Side-chain swaps in a nanobody against ribosomal RNA small subunit methyltransferase E

How can a binder grip a surface made largely of loops, where prolines and aromatic rings lie among polar side chains and exposed backbone? Covering nonpolar groups is generally rewarded, but every polar group stripped of water needs a new partner. That is the problem at this site on ribosomal RNA small subunit methyltransferase E from Chitinophagaceae.

The target sequence is: MQLPFFYINNYSPGQKSMVLDENNSRHIVQVLRMETGERLHLTDGCGHLLTAIVTNPHKKHCEVAIEHSEFIPPAHPQITIAIALLKNASRFEWFLEKATEIGVHAIVPLITDRTEKIRTKTERLQNILVSALLQSRQVWLPQLPEPAKFTDFMNGPEWQTTPQKFIAHCLEHEKASLRQQSINNNTILLIGPEGDFTTNEIGAALENGYKAVTLGETRLRSETAGVVAAVLLCIK

The starting binder, a nanobody of 116 residues, is: QLQLVESGGGLVQAGGSLRLSCTASGSTNAMGWFRQGPGKEREFVAYIFVKGDATYYADSVKGRFTISRDNAKNTLYLQMNSLKSEDTAVYYCAAFPSRPDRLLVWGKGTRVTVSS

Predicted structure:
Amino acid sequence: MQLPFFYINNYSPGQKSMVLDENNSRHIVQVLRMETGERLHLTDGCGHLLTAIVTNPHKKHCEVAIEHSEFIPPAHPQITIAIALLKNASRFEWFLEKATEIGVHAIVPLITDRTEKIRTKTERLQNILVSALLQSRQVWLPQLPEPAKFTDFMNGPEWQTTPQKFIAHCLEHEKASLRQQSINNNTILLIGPEGDFTTNEIGAALENGYKAVTLGETRLRSETAGVVAAVLLCIK
Amino acid sequence: QLQLVESGGGLVQAGGSLRLSCTASGSTNAMGWFRQGPGKEREFVAYIFVKGDATYYADSVKGRFTISRDNAKNTLYLQMNSLKSEDTAVYYCAAFPSRPDRLLVWGKGTRVTVSS
Repeated sequence: MQLPFFYINNYSPGQKSMVLDENNSRHIVQVLRMETGERLHLTDGCGHLLTAIVTNPHKKHCEVAIEHSEFIPPAHPQITIAIALLKNASRFEWFLEKATEIGVHAIVPLITDRTEKIRTKTERLQNILVSALLQSRQVWLPQLPEPAKFTDFMNGPEWQTTPQKFIAHCLEHEKASLRQQSINNNTILLIGPEGDFTTNEIGAALENGYKAVTLGETRLRSETAGVVAAVLLCIK
Repeated sequence: QLQLVESGGGLVQAGGSLRLSCTASGSTNAMGWFRQGPGKEREFVAYIFVKGDATYYADSVKGRFTISRDNAKNTLYLQMNSLKSEDTAVYYCAAFPSRPDRLLVWGKGTRVTVSS
């Protein structure tokens, strides 16, 4: 029987107690009807797995004592999928959910030349990541930065030093199979919008050290390609 | 760009000791050691959070290895005692350069060989 599992965003290593937020407190006290002395698990999404004991089952300000703190390191290599925002929000959200379950370490939403949707509901997307994290009982929440224009991403310093970089596209081009690549260090893979990357975008990626790859022999929708890429990069 | 430089690797007999060092070129939030043995996946060894005294160890090294940090020098240490042949690996320093502490930057590694 697994302990109830909750997300918190304010844990400091060495901390001995916490006051939980209203949403967690309501769930613990009103939905689960937990009492003083009952145990639960917490994660900060940053590698900590906490075992905590309810000390004050307050409906809005539930207090817990931290009995045990474990750090579970991130997997190596760490995988980033930079994927274009999709016109259909539910398909993009499905990808976020599945990529989180699979264990992707960062998801960068891209605004490409052929990206039709440029707005996101940041809070909703974060809630999807947290829900998938808890359901899959992981302790590392993927990074999900604000959407970036493709050109800003290519020129941005935060991703330029990633040792292994790939771009998946459907255009006629000499491409290697991703499945056959040796993935042994931090990796970025780019996935395009419904209309694929432009030739200019592919050229820019190649000039920035990205290698062109195929994910398989059939054409995949962007969200499907994203999940296949996540599996190929994350699961051994 | 944050850079990590390891030193202190070498050849040592089983039962012996080594001390690894890692100097960071800038501020970090947390630092740790990972290792990769021949034909194996890279695995966690130890982690220390710069703020506070929290340290974490893989079960395979608990009681034998001690992680520590000199904040004034931006230097991380790994004191390795009672070394075993299965500790033979390339040891990598790793750091979280930005918040949230989720993506690691790696050093180039330093080789430790434990002879029996």

All structures and binding effects here are computed predictions, not experimental findings. Residues are numbered sequentially along each chain, without an antibody scheme. Each trial is made from and compared with the baseline, the best design so far.

1. What happens on swapping the binder's aspartate 101 to lysine? Asp101 only grazes the target's Cys46 and Trp140. The swap is predicted to weaken binding, and the starting design remains the baseline. The variant cannot be placed on the target with confidence, so contacts offer no explanation. Reversing the charge may disturb a binder loop that already carries Arg99 and Arg102.

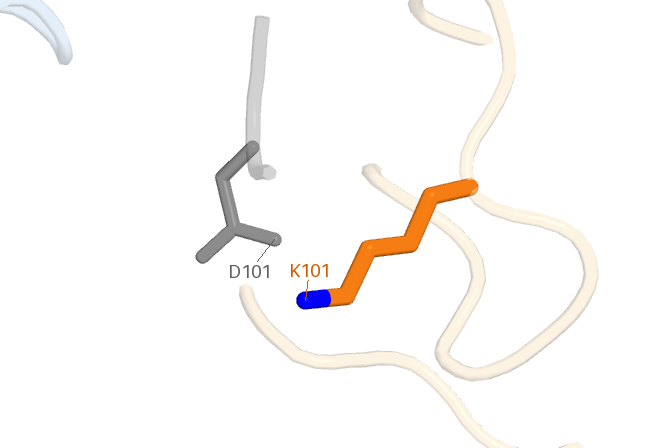
Aspartate 101 to lysine is laid onto the earlier pose, with the old side chain gray and the new one orange; target residues, blue in other close-ups, are too distant to draw. Only one of the repeated predictions is pictured each time, with dashes for its possible hydrogen bonds; the text follows the consensus of the predictions, so the two can differ.

2. How does the binder fare with a swap of tyrosine 47 to arginine? Tyr47 rests against the target's Phe71. The variant is a poorer predicted binder and is set aside. No reliable pose emerges, but a flexible, charged side chain is plausibly a worse partner for a phenyl ring than another aromatic ring is.

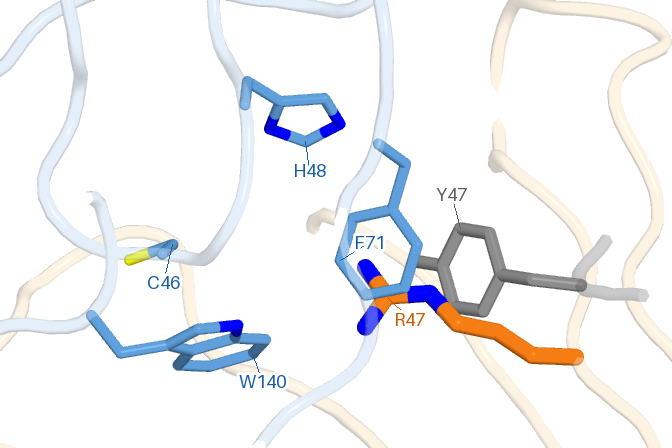
Tyrosine 47 to arginine is shown with the target's Cys46, His48, Phe71 and Trp140.

3. What comes of changing the binder's tyrosine 56 to methionine? Tyr56 hydrogen-bonds to the target's Ser69 and lies against its Glu70 and Phe71. The swap is computed to be unfavorable, so the baseline stands. The new contacts are uncertain. Methionine keeps nonpolar bulk but has neither a flat ring nor a hydroxyl, which suggests that bulk alone is insufficient.

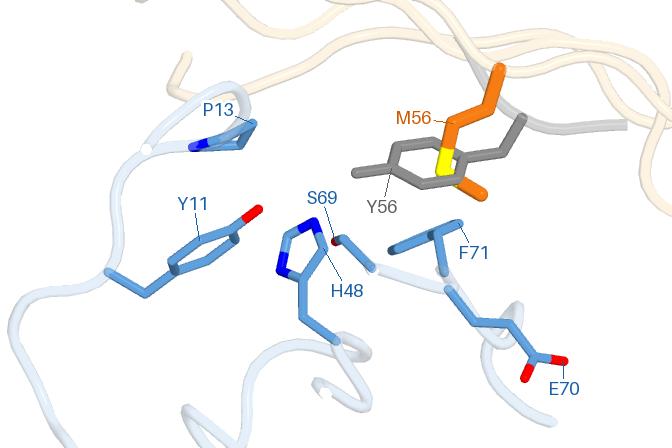
Tyrosine 56 to methionine is shown with target residues including Ser69, Glu70 and Phe71.

4. What about tyrosine 56 to glycine? This removes the whole binder side chain that meets the target's Ser69, Glu70 and Phe71. Binding is predicted to weaken, and tyrosine stays. There is no dependable pose to inspect, though glycine would be expected to leave a gap and loosen the backbone.

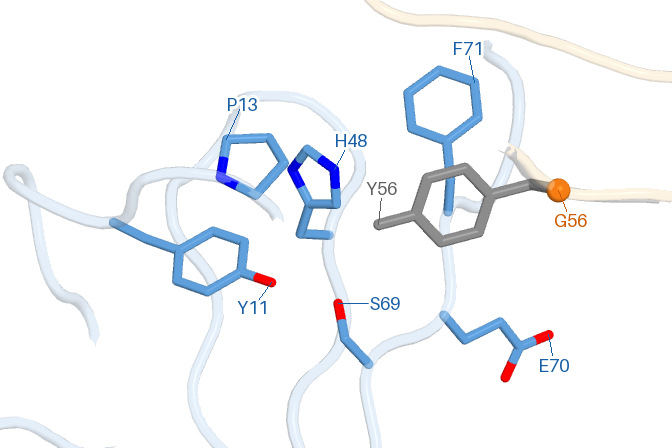
Tyrosine 56 to glycine appears beside target residues including His48, Ser69 and Phe71.

5. And what about tyrosine 56 to serine? Again the binder residue being replaced bonds to the target's Ser69 and covers its Glu70 and Phe71. The result is a poorer predicted binder, which is not kept. Its placement is unresolved, but serine's hydroxyl probably sits too near the backbone to stand in for tyrosine's, and no ring remains for packing.

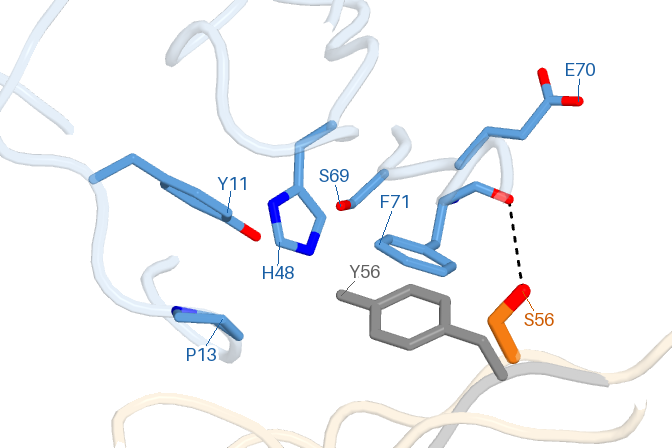
Tyrosine 56 to serine is drawn with target residues including Ser69, Glu70 and Phe71.

6. What does swapping the binder's alanine 54 to valine do? Ala54 sits against Pro13 in a target loop. The swap is predicted to strengthen binding and enters the baseline. Val54 meets the same proline, and its two extra carbons may cover the nonpolar ring more fully. Elsewhere, the backbone of the binder's Arg102 switches its hydrogen bond from the target's Gln78 to Gln143, and the binder's Trp106 loses contact with the target's His76.

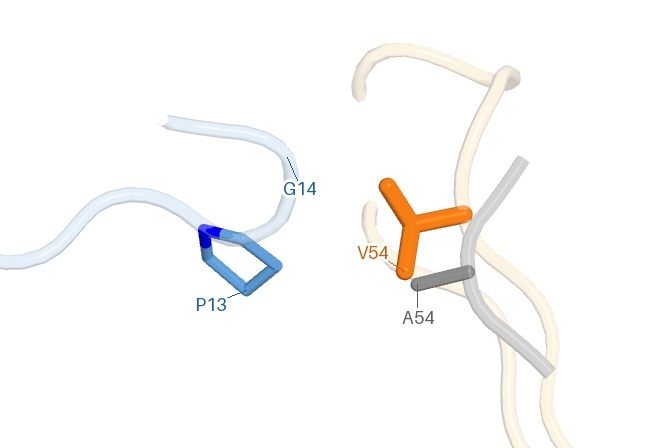
Alanine 54 to valine is shown with the target's Pro13 and Gly14.

7. What is the effect of changing the binder's leucine 104 to lysine? Leu104 leans on the target's Pro74. The swap is computed to be strongly unfavorable, and leucine is retained. The variant has no trustworthy pose. A likely cause is that lysine brings a charge, costly to remove from water, to a place suited to nonpolar packing.

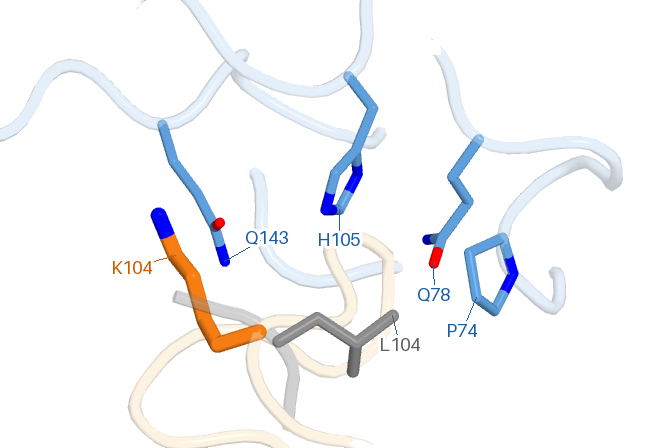
Leucine 104 to lysine is laid onto the earlier pose, with the target's Pro74, Gln78, His105 and Gln143.

8. What follows from swapping the binder's glycine 52 to threonine? Gly52 has no lasting contact with the target. This variant is a far better predicted binder and becomes the baseline. Thr52 hydrogen-bonds to the backbone of the target's Pro13, while the binder's Phe34 loses contact with the target's Pro73. Proline's backbone carbonyl can accept a bond from a hydroxyl, so threonine probably secures the loop that the binder's Val54 already touches.

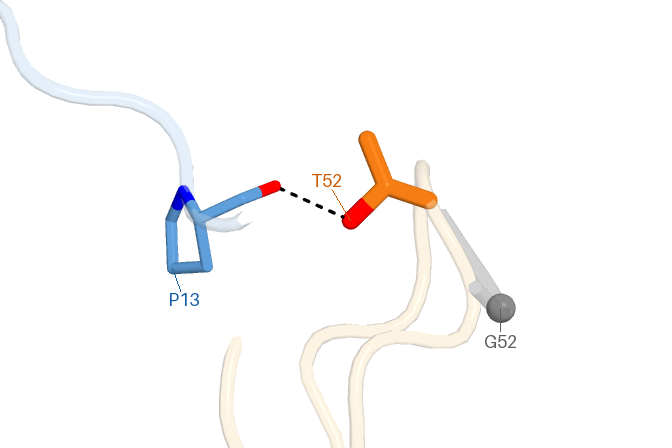
Glycine 52 to threonine is shown beside the target's Pro13, with the old binder laid onto the new pose.

9. How does the binder respond to a swap of arginine 99 to lysine? Arg99 makes only glancing contact with the target's Cys46. Weaker binding is predicted, so the baseline is unchanged. Lys99 brushes the same cysteine, and the contacts do not explain the difference. Both residues are positive, so side-chain shape may matter in this version of the loop.

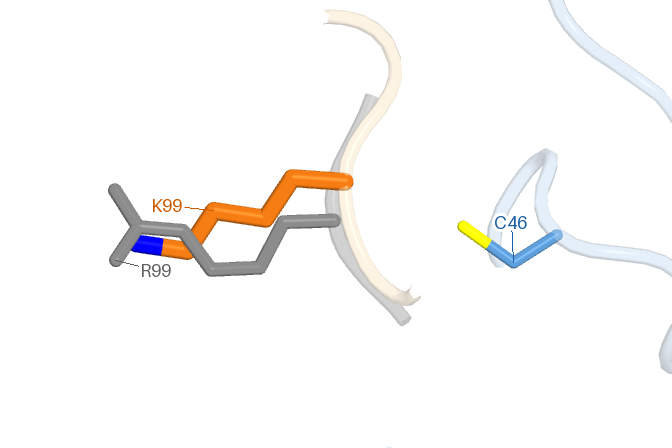
Arginine 99 to lysine is shown with the target's Cys46.

10. What if the swap is arginine 99 to leucine? The binder's arginine, as before, just reaches the target's Cys46. This swap is predicted to weaken binding greatly and is dropped. Leu99 has no steady target partner, and the binder's Phe49, Phe96 and Pro97 lose their respective contacts with the target's Ser12, Phe71 and Trp140. The binder's Phe34 and Arg102 gain contacts with the target's Pro73 and Leu141, apparently without compensating. A branched, nonpolar residue may rearrange this binder loop.

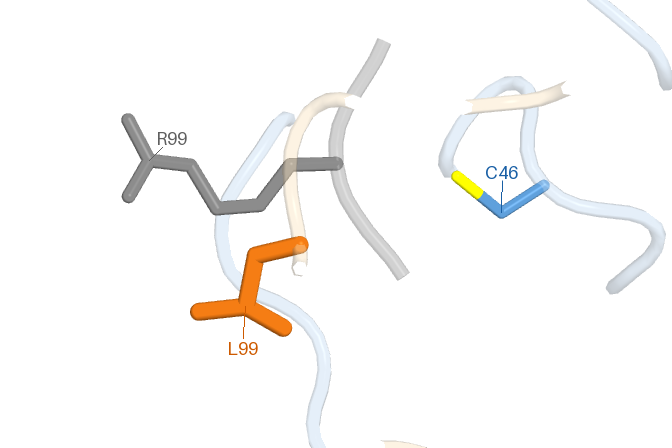
Arginine 99 to leucine is drawn near the target's Cys46.

11. Where does changing the binder's tyrosine 56 to asparagine lead? In this baseline, Tyr56 lies against the target's His48 and Phe71 and hydrogen-bonds to its Ser69. The variant is a much poorer predicted binder, so tyrosine remains. Asn56 scarcely reaches the target's Phe71, and the pose shifts. The binder's Phe49 and Pro100 leave the target's Ser12 and Leu141, while binder Phe34 picks up target Pro73. Together with methionine, glycine and serine, this points to a need for tyrosine's ring and reach.

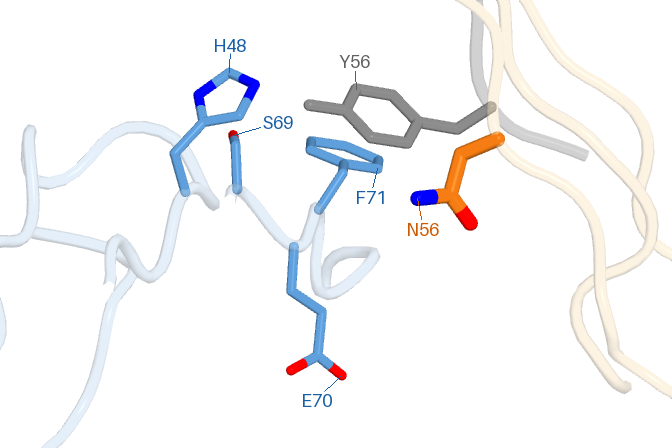
Tyrosine 56 to asparagine is shown with the target's His48, Ser69, Glu70 and Phe71.

12. What happens when the binder takes three swaps together: asparagine 29 to tyrosine, phenylalanine 96 to methionine and arginine 99 to lysine? Asn29 has no stable target contact, Phe96 nestles against the target's Phe71, Pro74 and Trp140, and Arg99 skims the target's Cys46. The combination is computed to be strongly favorable, and all three enter the baseline. Tyr29 lightly touches the target's Tyr11 and Pro13, Met96 presses on the target's Cys46 and Trp140, and Lys99 lies along that cysteine while hydrogen-bonding to the backbone of the target's Asn9. The pose shifts, bringing binder Tyr47 onto target Pro74 and moving binder Phe49 from target Ser12 to His48 and Phe71. Binder Tyr56 loses its bond to target Ser69, and binder Pro97 leaves target Trp140. No single swap can take the credit. Since Lys99 alone is computed to be unfavorable, its new bond probably depends on the altered surroundings.

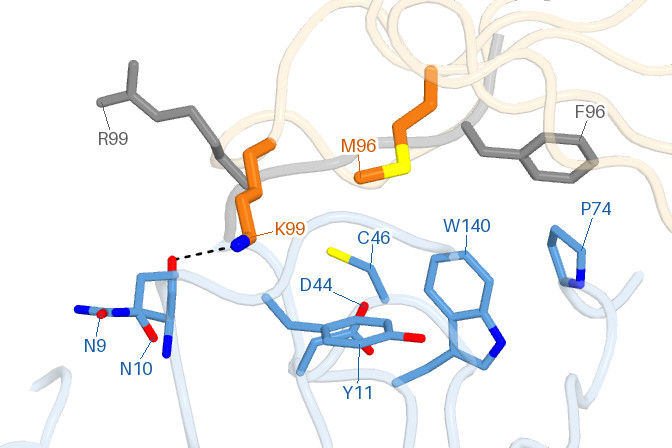
Phenylalanine 96 to methionine and arginine 99 to lysine are shown with target residues including Asn9, Cys46, Pro74 and Trp140.

13. What results from swapping the binder's arginine 102 to proline? Arg102 lies against the target's Cys46 and Leu141, hydrogen-bonds to the target backbone at Leu141 and Pro142, and uses its own backbone to bond to the target's Gln143. Binding is predicted to weaken sharply, and arginine is kept. Pro102 contacts the target's His105, Trp140 and Gln143 but makes none of those bonds. The binder's Phe34 and Tyr47 also leave the target's Pro74, among other rearrangements. Proline has no hydrogen-bond donor and restricts the backbone, which likely accounts for the loss.

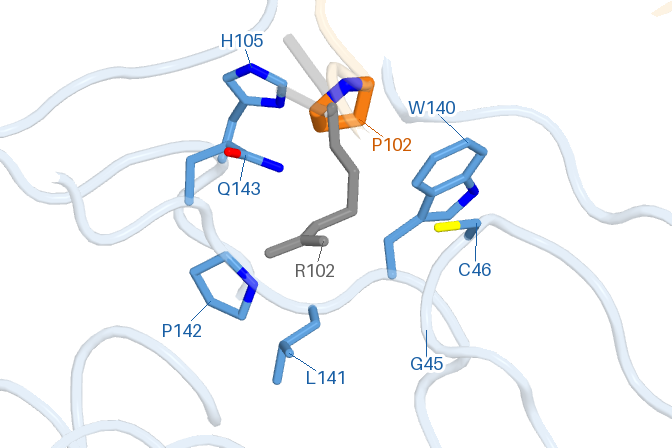
Arginine 102 to proline appears with target residues including Cys46, Trp140, Leu141, Pro142 and Gln143.

14. How does changing the binder's aspartate 101 to glutamine turn out? Asp101 now makes only faint contact with the target's Gln143. The swap is computed to be roughly neutral, and the baseline keeps aspartate. Gln101 has the same marginal contact, while the binder's Arg102 adds packing against the target's Trp140. A negative charge therefore seems dispensable here, although the lysine trial cautions against a positive one.

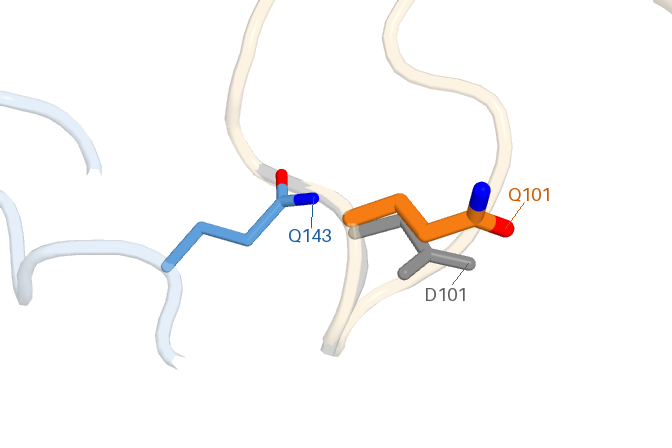
Aspartate 101 to glutamine is shown with the target's Gln143.

The best design overall comes from trial 12. It is a far better predicted binder than the start and has a confidently modelled interface. It carries asparagine 29 to tyrosine, glycine 52 to threonine, alanine 54 to valine, phenylalanine 96 to methionine and arginine 99 to lysine.

Its sequence is: QLQLVESGGGLVQAGGSLRLSCTASGSTYAMGWFRQGPGKEREFVAYIFVKTDVTYYADSVKGRFTISRDNAKNTLYLQMNSLKSEDTAVYYCAAMPSKPDRLLVWGKGTRVTVSS

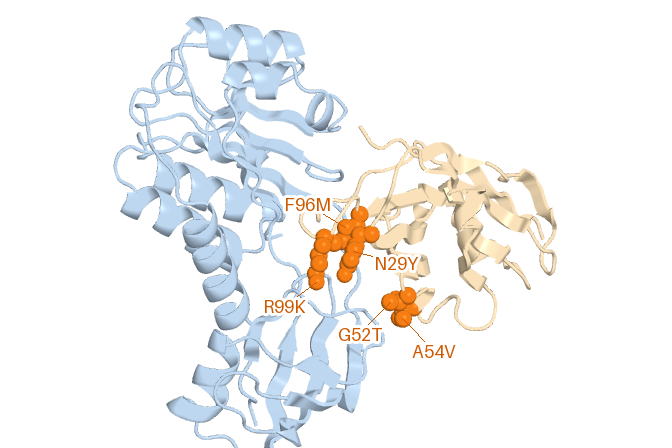
The whole final complex is shown with the target pale blue, the binder pale orange and the side chains that differ from the start as orange spheres.

What does this target want from a binder? The predictions favor aromatic rings around the target's Phe71, supplied by the binder's Tyr47, Phe49 and Tyr56, the last also bonding to the target's His48. At the target's Pro13, they favor a small hydrogen-bond donor at binder position 52 and a compact nonpolar side chain at 54. The target backbone at Leu141 and Pro142 suits a long donor, the binder's Arg102, while the target's Pro74 suits the binder's nonpolar Leu104. The binder's Met96 and Lys99 cover the target's Cys46, but are supported only as a set with binder Tyr29.

The modelled interface also has binder Leu103 against the target's Gln78, His105, Ala106, Gln143 and Trp159, and a salt bridge from binder Glu41 to target Lys236, though no trial tests either. On the binder, the predictions argue against replacing Tyr56 with small or nonaromatic residues, putting positive charge at 47, 101 or 104, or placing leucine at 99 or proline at 102.